# Reshaping a nanobody interface with cytidine deaminase

The target was a bacterial cytidine deaminase.

Target sequence: MTDFDKQALLDAASAARGSAYAPYSKFRVGAALLARDGRVFLGANVENAAYGSTICAERVALPAAVVAGARDFVALAVVGDGDGPVTPCGACRQVLFEFCPQLIVLAGGADGSSRRYLLGADLLPDGFGPIRLNEGQ

Starting nanobody, numbered sequentially along the chain: EVQLVESGGGVVQPGGSLRLSCAASGSITFIYAWYWYRQAAGIERELIATILSDGGTNYVDSVKGRFTISRDNSENTMYLQMNSLRAEDTGLYYCAALIQRGDYYEFYWGQGTLVTVSS

Every structure and binding outcome here was computed rather than measured.

## CDR3 and the target's strand

Once Y104N was made, the predicted interaction with the target was severely undermined. In the starting design, which served as the current lead, Tyr104 in the binder's CDR3 loop lay against Arg39 and Phe41 on a strand of the target. Asparagine is short and polar, and probably could not cover that surface as the ring had. The mutant could not be placed reliably on the target, so its contacts were unknown.

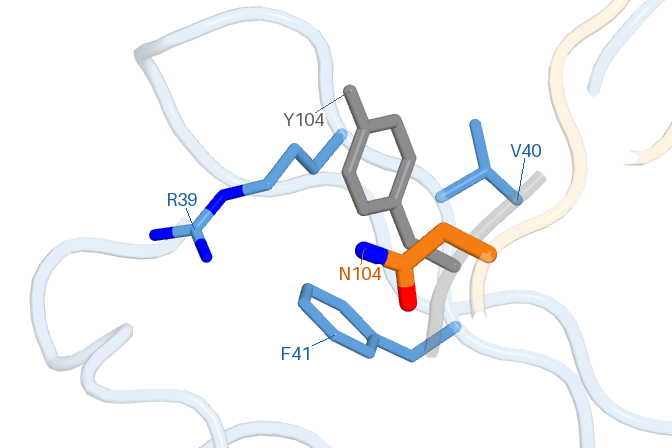
Y104N overlaid on the earlier pose near target Arg39, Val40 and Phe41, with the old side chain in gray, the new one in orange and target residues in blue. In every panel, a dashed line is a polar contact in that particular model; the text counts only contacts that most of the models share.

Carrying Y104P, the modelled complex appeared far less stable than the current lead, and no dependable binding mode emerged. Proline removed the aromatic ring that had met target Arg39 and Phe41. It also restricts the backbone, which may have disturbed the main-chain hydrogen bond between the binder's neighbouring Tyr105 and target Val40.

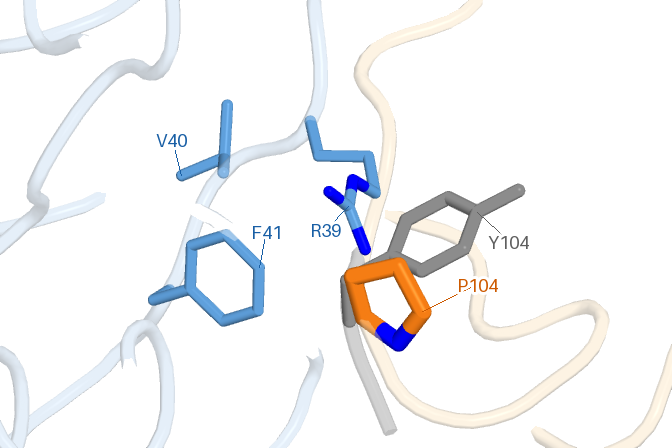
Y104P beside target Arg39, Val40 and Phe41.

Relative to the current lead, A33Y+D103K+Y104R was predicted to bind far worse. The binder's Ala33, in CDR1, had only grazed target Ala15, and its Asp103, in CDR3, had brushed target Phe41 and Ala68. The mutant added bulk at the first site and two positive charges near target Arg39, while giving up the ring at 104. Crowding, repulsion or lost packing could each have contributed, but there was no trustworthy structure to distinguish them.

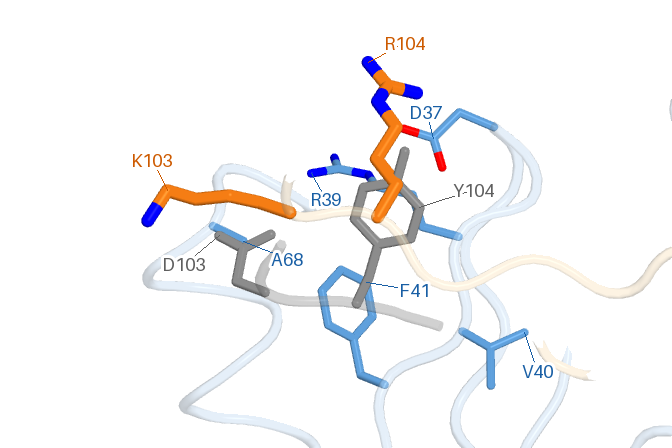
Y104R and D103K with target Asp37, Arg39, Val40, Phe41 and Ala68.

If Y104I were adopted, the target was expected to be held much more weakly than by the current lead. Isoleucine is hydrophobic, yet the mutant found no convincing placement. This suggested that target Arg39 and Phe41 needed more than a greasy partner, since both have flat groups that suit an aromatic ring better than a compact, branched chain.

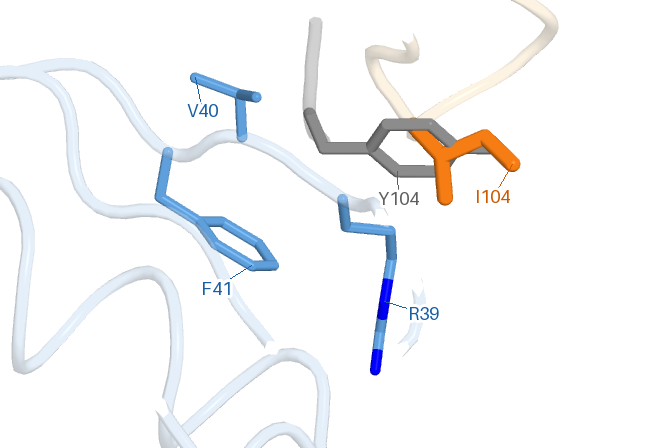
Y104I next to target Arg39, Val40 and Phe41.

Once Y105W was introduced, the computed interaction was weaker than that of the current lead. The binder's Tyr105 had rested against target Leu42 while its backbone hydrogen-bonded to that of target Val40. Tryptophan can form the same backbone bond, but its larger ring may have fitted poorly here. The mutant's geometry remained uncertain, and the starting design stayed in the lead.

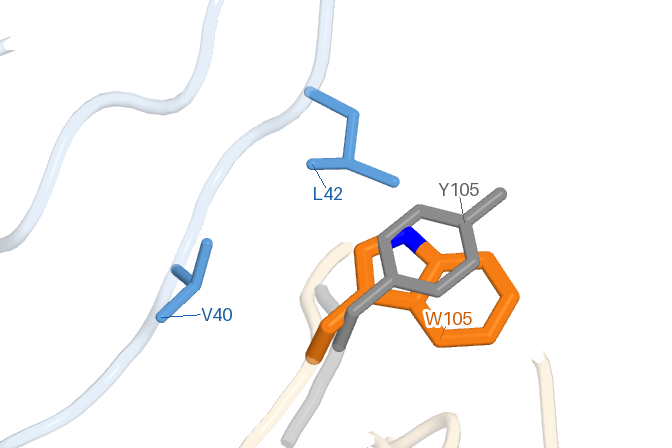
Y105W with target Val40 and Leu42.

## CDR1 and CDR3 across the helix and strand

Carrying Y32H+Y104E+F107V, the predicted complex looked far less stable than the current lead and had no well-defined arrangement. In CDR1, Tyr32 had packed against target Ala15, Ala16 and Leu42, with hydrogen bonds to Ser19 and the backbone of Ala15. In CDR3, Phe107 had covered Ala8 and Ala12 on the target's helix. Both became smaller while the ring at 104 gave way to a carboxylate, so packing plausibly suffered in several places, and no single substitution could be blamed.

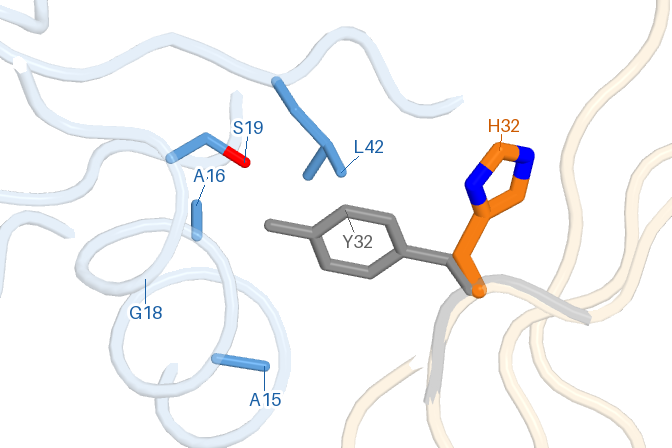
Y32H overlaid on the earlier pose among target Ala15, Ala16, Gly18, Ser19 and Leu42.

Relative to the current lead, T29G+Y32F+D103G was predicted to bind better. The binder's Phe32 kept the packing against target Ala15, Ala16 and Leu42 but made neither of the tyrosine's hydrogen bonds, which suggested that the ring mattered more than the hydroxyl on this nonpolar patch. Position 29 in CDR1 had no lasting contact before or after, and Gly103 only skimmed target Phe41, losing the faint contact with Ala68. The glycines may have let the loops settle differently, but the contacts did not identify the source of the gain. All three substitutions were carried forward in the new lead.

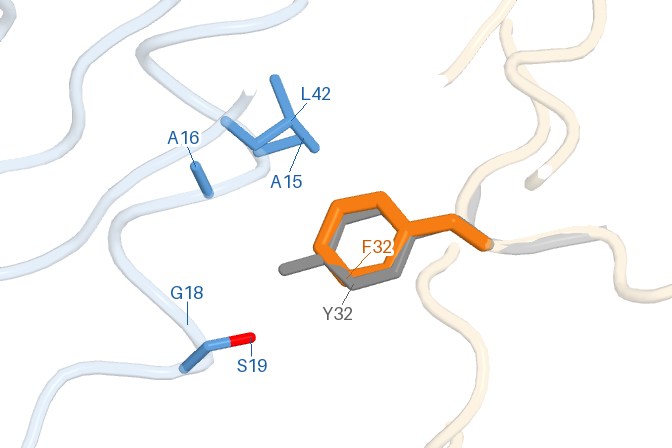
Y32F with target Ala15, Ala16, Gly18, Ser19 and Leu42.

Had F32L+Y104W+Y105K been adopted, the predicted hold on the target would have been far weaker than the current lead's. Leucine removed the ring over target Ala15 and Ala16, tryptophan enlarged the one beside Arg39 and Phe41, and lysine brought a charge to the position facing nonpolar Leu42. With no reliable model and three simultaneous changes, this mutant did not show whether tryptophan alone could serve at 104.

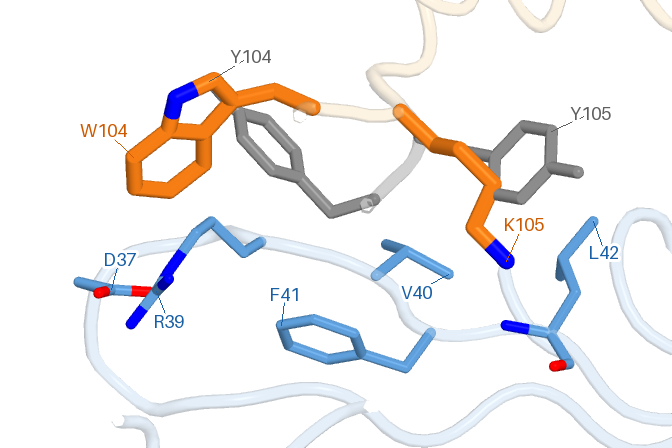
Y104W and Y105K overlaid on the earlier pose near target Asp37, Arg39, Val40, Phe41 and Leu42.

Once Y104V was made in the current lead, the modelled interaction was greatly weakened, and the binder's placement became uncertain. Valine branches close to the backbone and probably lacked the reach to span target Arg39 and Phe41, echoing the result with isoleucine.

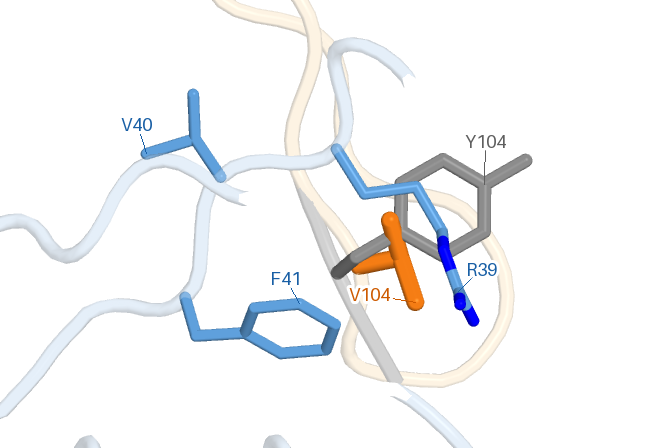
Y104V beside target Arg39, Val40 and Phe41.

Carrying F32L+A33M+Y104M, the computed complex appeared much less stable than the current lead. Aliphatic chains replaced the binder's rings at 32 and 104, and a long methionine replaced the small alanine near target Ala15. The new contacts could not be assigned, but the result fitted the idea that shape mattered as well as hydrophobicity.

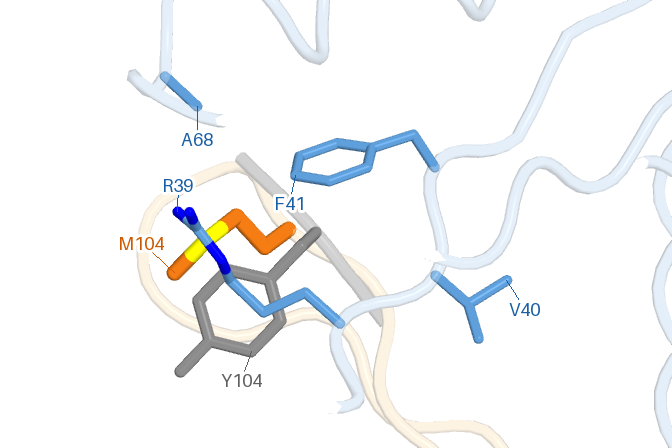
Y104M with target Arg39, Val40, Phe41 and Ala68.

## Around the target's Ala8, Asp11 and Val40

Relative to the current lead, F107T was predicted to bind worse. The binder's Phe107 had covered target Ala8 and Ala12, whereas Thr107 made no persistent contact. The effect also spread: binder Tyr35 lost its packing against target Asp11, and binder Leu98 lost its packing against Ala12. In exchange, Phe32 reached target Ala12 and Tyr35 reached Ala8, while framework Glu44 came near the like-charged target Asp3. A large side chain seemed necessary to reach the small alanines, and the rearrangement did not make up for its absence.

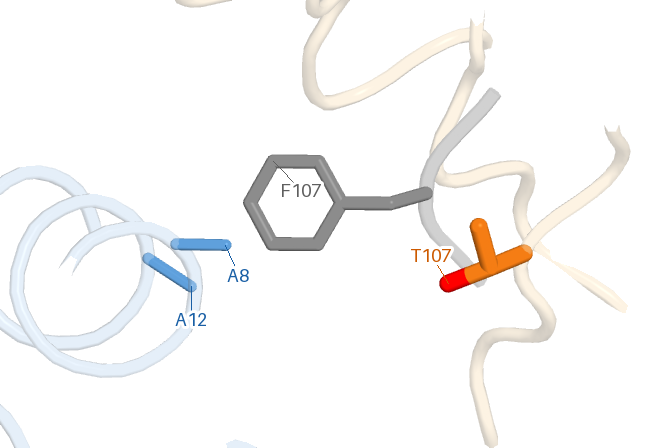
F107T facing target Ala8 and Ala12.

If A33D+Y104H+Y105V were adopted, the target was expected to be held far more loosely than by the current lead. Aspartate put a charge near target Ala15, histidine offered Arg39 and Phe41 a smaller, more polar ring, and valine shortened the side chain facing Leu42. Any of these might have been costly, and no clear binding geometry was obtained.

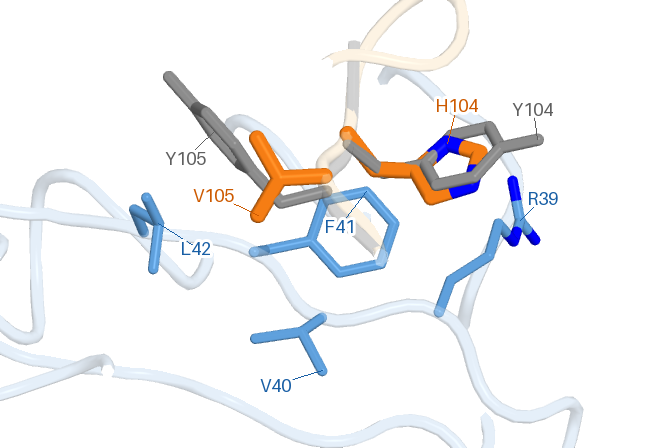
Y105V and Y104H along target Arg39, Val40, Phe41 and Leu42.

Once Y105V was made on its own, the predicted interaction fell far below that of the current lead, again without a credible placement. Although the hydrogen bond from binder position 105 to target Val40 used only backbone atoms, the side chain evidently mattered. The tyrosine ring, lying on target Leu42, may have steadied the backbone for that bond.

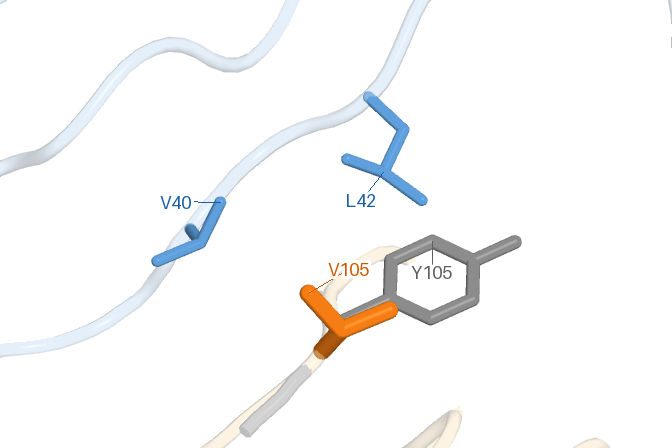
Y105V near target Val40 and Leu42.

Carrying Y35N+L52V+Y104D, the modelled complex seemed far less stable than the current lead. Tyr35 in CDR1 had packed against target Asp11 and hydrogen-bonded to its backbone, while Leu52 in CDR2 had rested on target Ala15. The shorter replacements probably fell short of those partners, though the mutant's contacts were unresolved. Aspartate at 104 might in principle have paired with target Arg39, but like the earlier glutamate it did not rescue its combination.

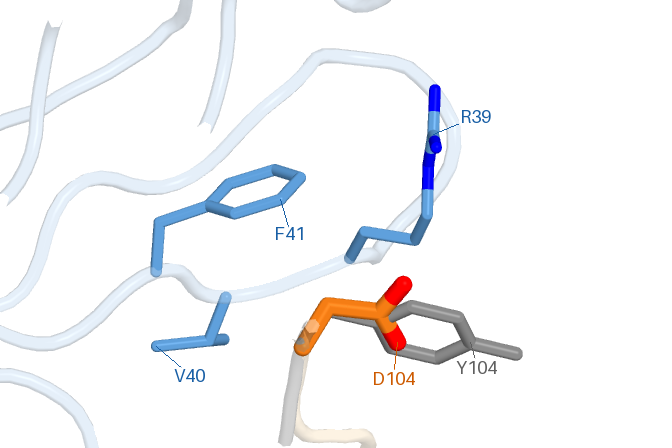
Y104D with target Arg39, Val40 and Phe41.

## CDR3, CDR2 and the rim of the interface

Relative to the current lead, R101Y was predicted to bind better. Neither arginine nor tyrosine at this CDR3 position stayed in contact with the target, but the binder's Tyr105 gained packing against target Val40. The benefit was therefore probably indirect, perhaps arising from a change in the loop's preferred shape. R101Y was kept, and this mutant became the current lead.

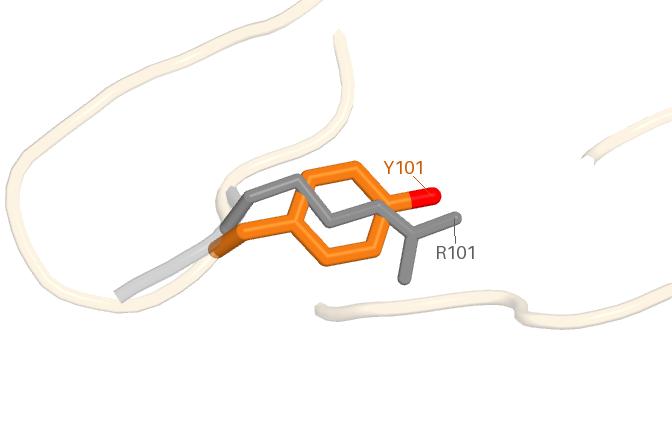
R101Y, with no target residue near enough to be drawn.

If N58E+Y104F+E106R were adopted, the target was expected to be held more tightly than by the current lead. Neither Asn58 in CDR2 nor Glu106 in CDR3 had engaged the target consistently. Now Glu58 formed a salt bridge with target Arg17, and Arg106 hydrogen-bonded to the backbone of target Asp37. Phe104 preserved the packing against target Arg39 and Phe41, and framework Trp109 gained a hydrogen bond to target Asp5. Polar links added around intact aromatic packing offered a plausible explanation, and all three substitutions passed into the lead.

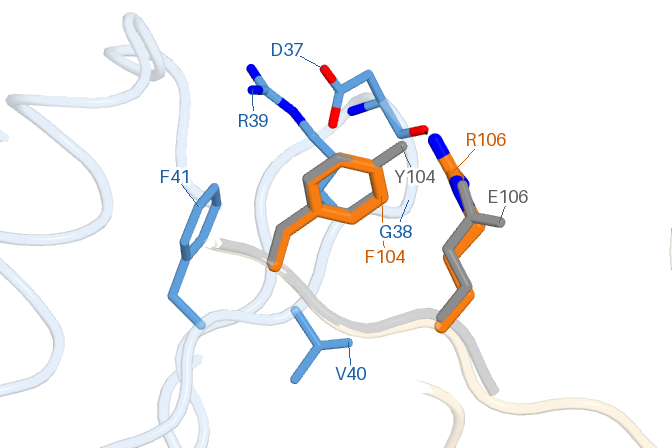
Y104F and E106R with target Asp37, Gly38, Arg39, Val40 and Phe41.

Once the reversion F104Y was made, the predicted interaction remained about as in the current lead. Both rings lay against target Arg39 and Phe41, so the hydroxyl appeared to matter little. The preceding gain thus probably came from N58E, E106R or both, although those two were never separated. The lead retained Phe104.

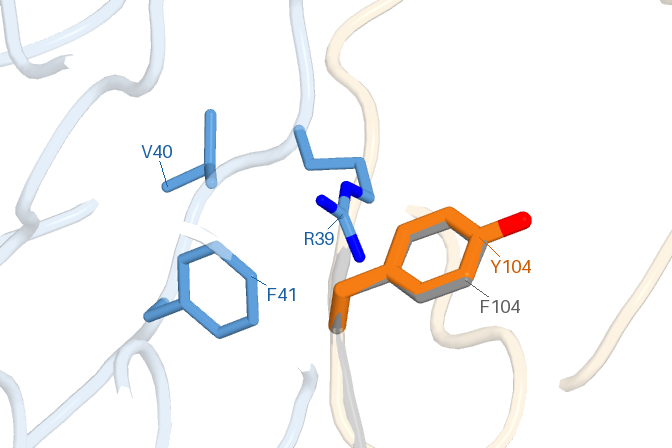
F104Y beside target Arg39, Val40 and Phe41.

## The interface as a whole

The best design carried T29G+Y32F+N58E+R101Y+D103G+Y104F+E106R. It was predicted to bind far better than the starting nanobody, and its interface was modelled with confidence.

Final sequence: EVQLVESGGGVVQPGGSLRLSCAASGSIGFIFAWYWYRQAAGIERELIATILSDGGTEYVDSVKGRFTISRDNSENTMYLQMNSLRAEDTGLYYCAALIQYGGFYRFYWGQGTLVTVSS

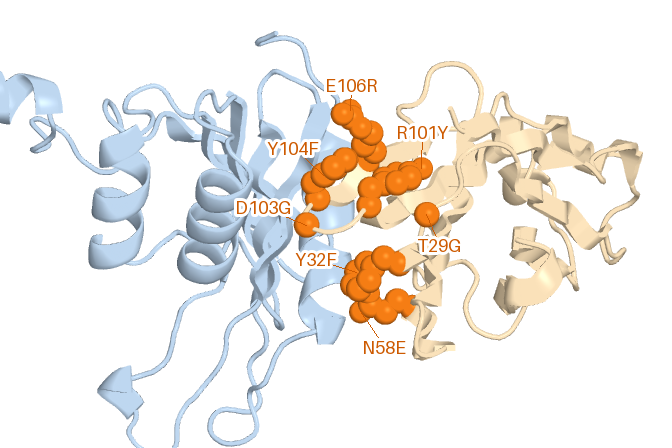
The whole final complex, with the target in pale blue, the binder in pale orange and the side chains that differ from the start as orange spheres.

Along the target's strand, the predictions favored two neighbouring rings in CDR3: phenylalanine or tyrosine at 104 against target Arg39 and Phe41, and tyrosine at 105 against Val40 and Leu42, with a backbone hydrogen bond to Val40. On the helix they favored binder Phe107 over target Ala8, and a ring at binder position 32, phenylalanine in the best design, over Ala15, Ala16 and nearby Leu42. The binder's Leu52 and Leu98 completed this nonpolar surface.

Around it, the favored design offered matched polar partners. Binder Tyr35 and Tyr37 hydrogen-bonded to target Asp11, and binder Arg45 and Trp109 engaged target Asp5. An acidic residue at 58 met target Arg17, and arginine at 106 reached the backbone of target Asp37, although none of these polar contacts was tested alone. Tyrosine at 101 was favored even without a direct contact.

The predictions argued against small, aliphatic or proline residues at 104, either valine or tryptophan at 105, and shrinking 107 to threonine. Charges at 104 and larger residues at 33 also fared poorly, but only in combinations, so that warning was less certain. Overall, they favored keeping the central aromatic rings and adding complementary contacts around them.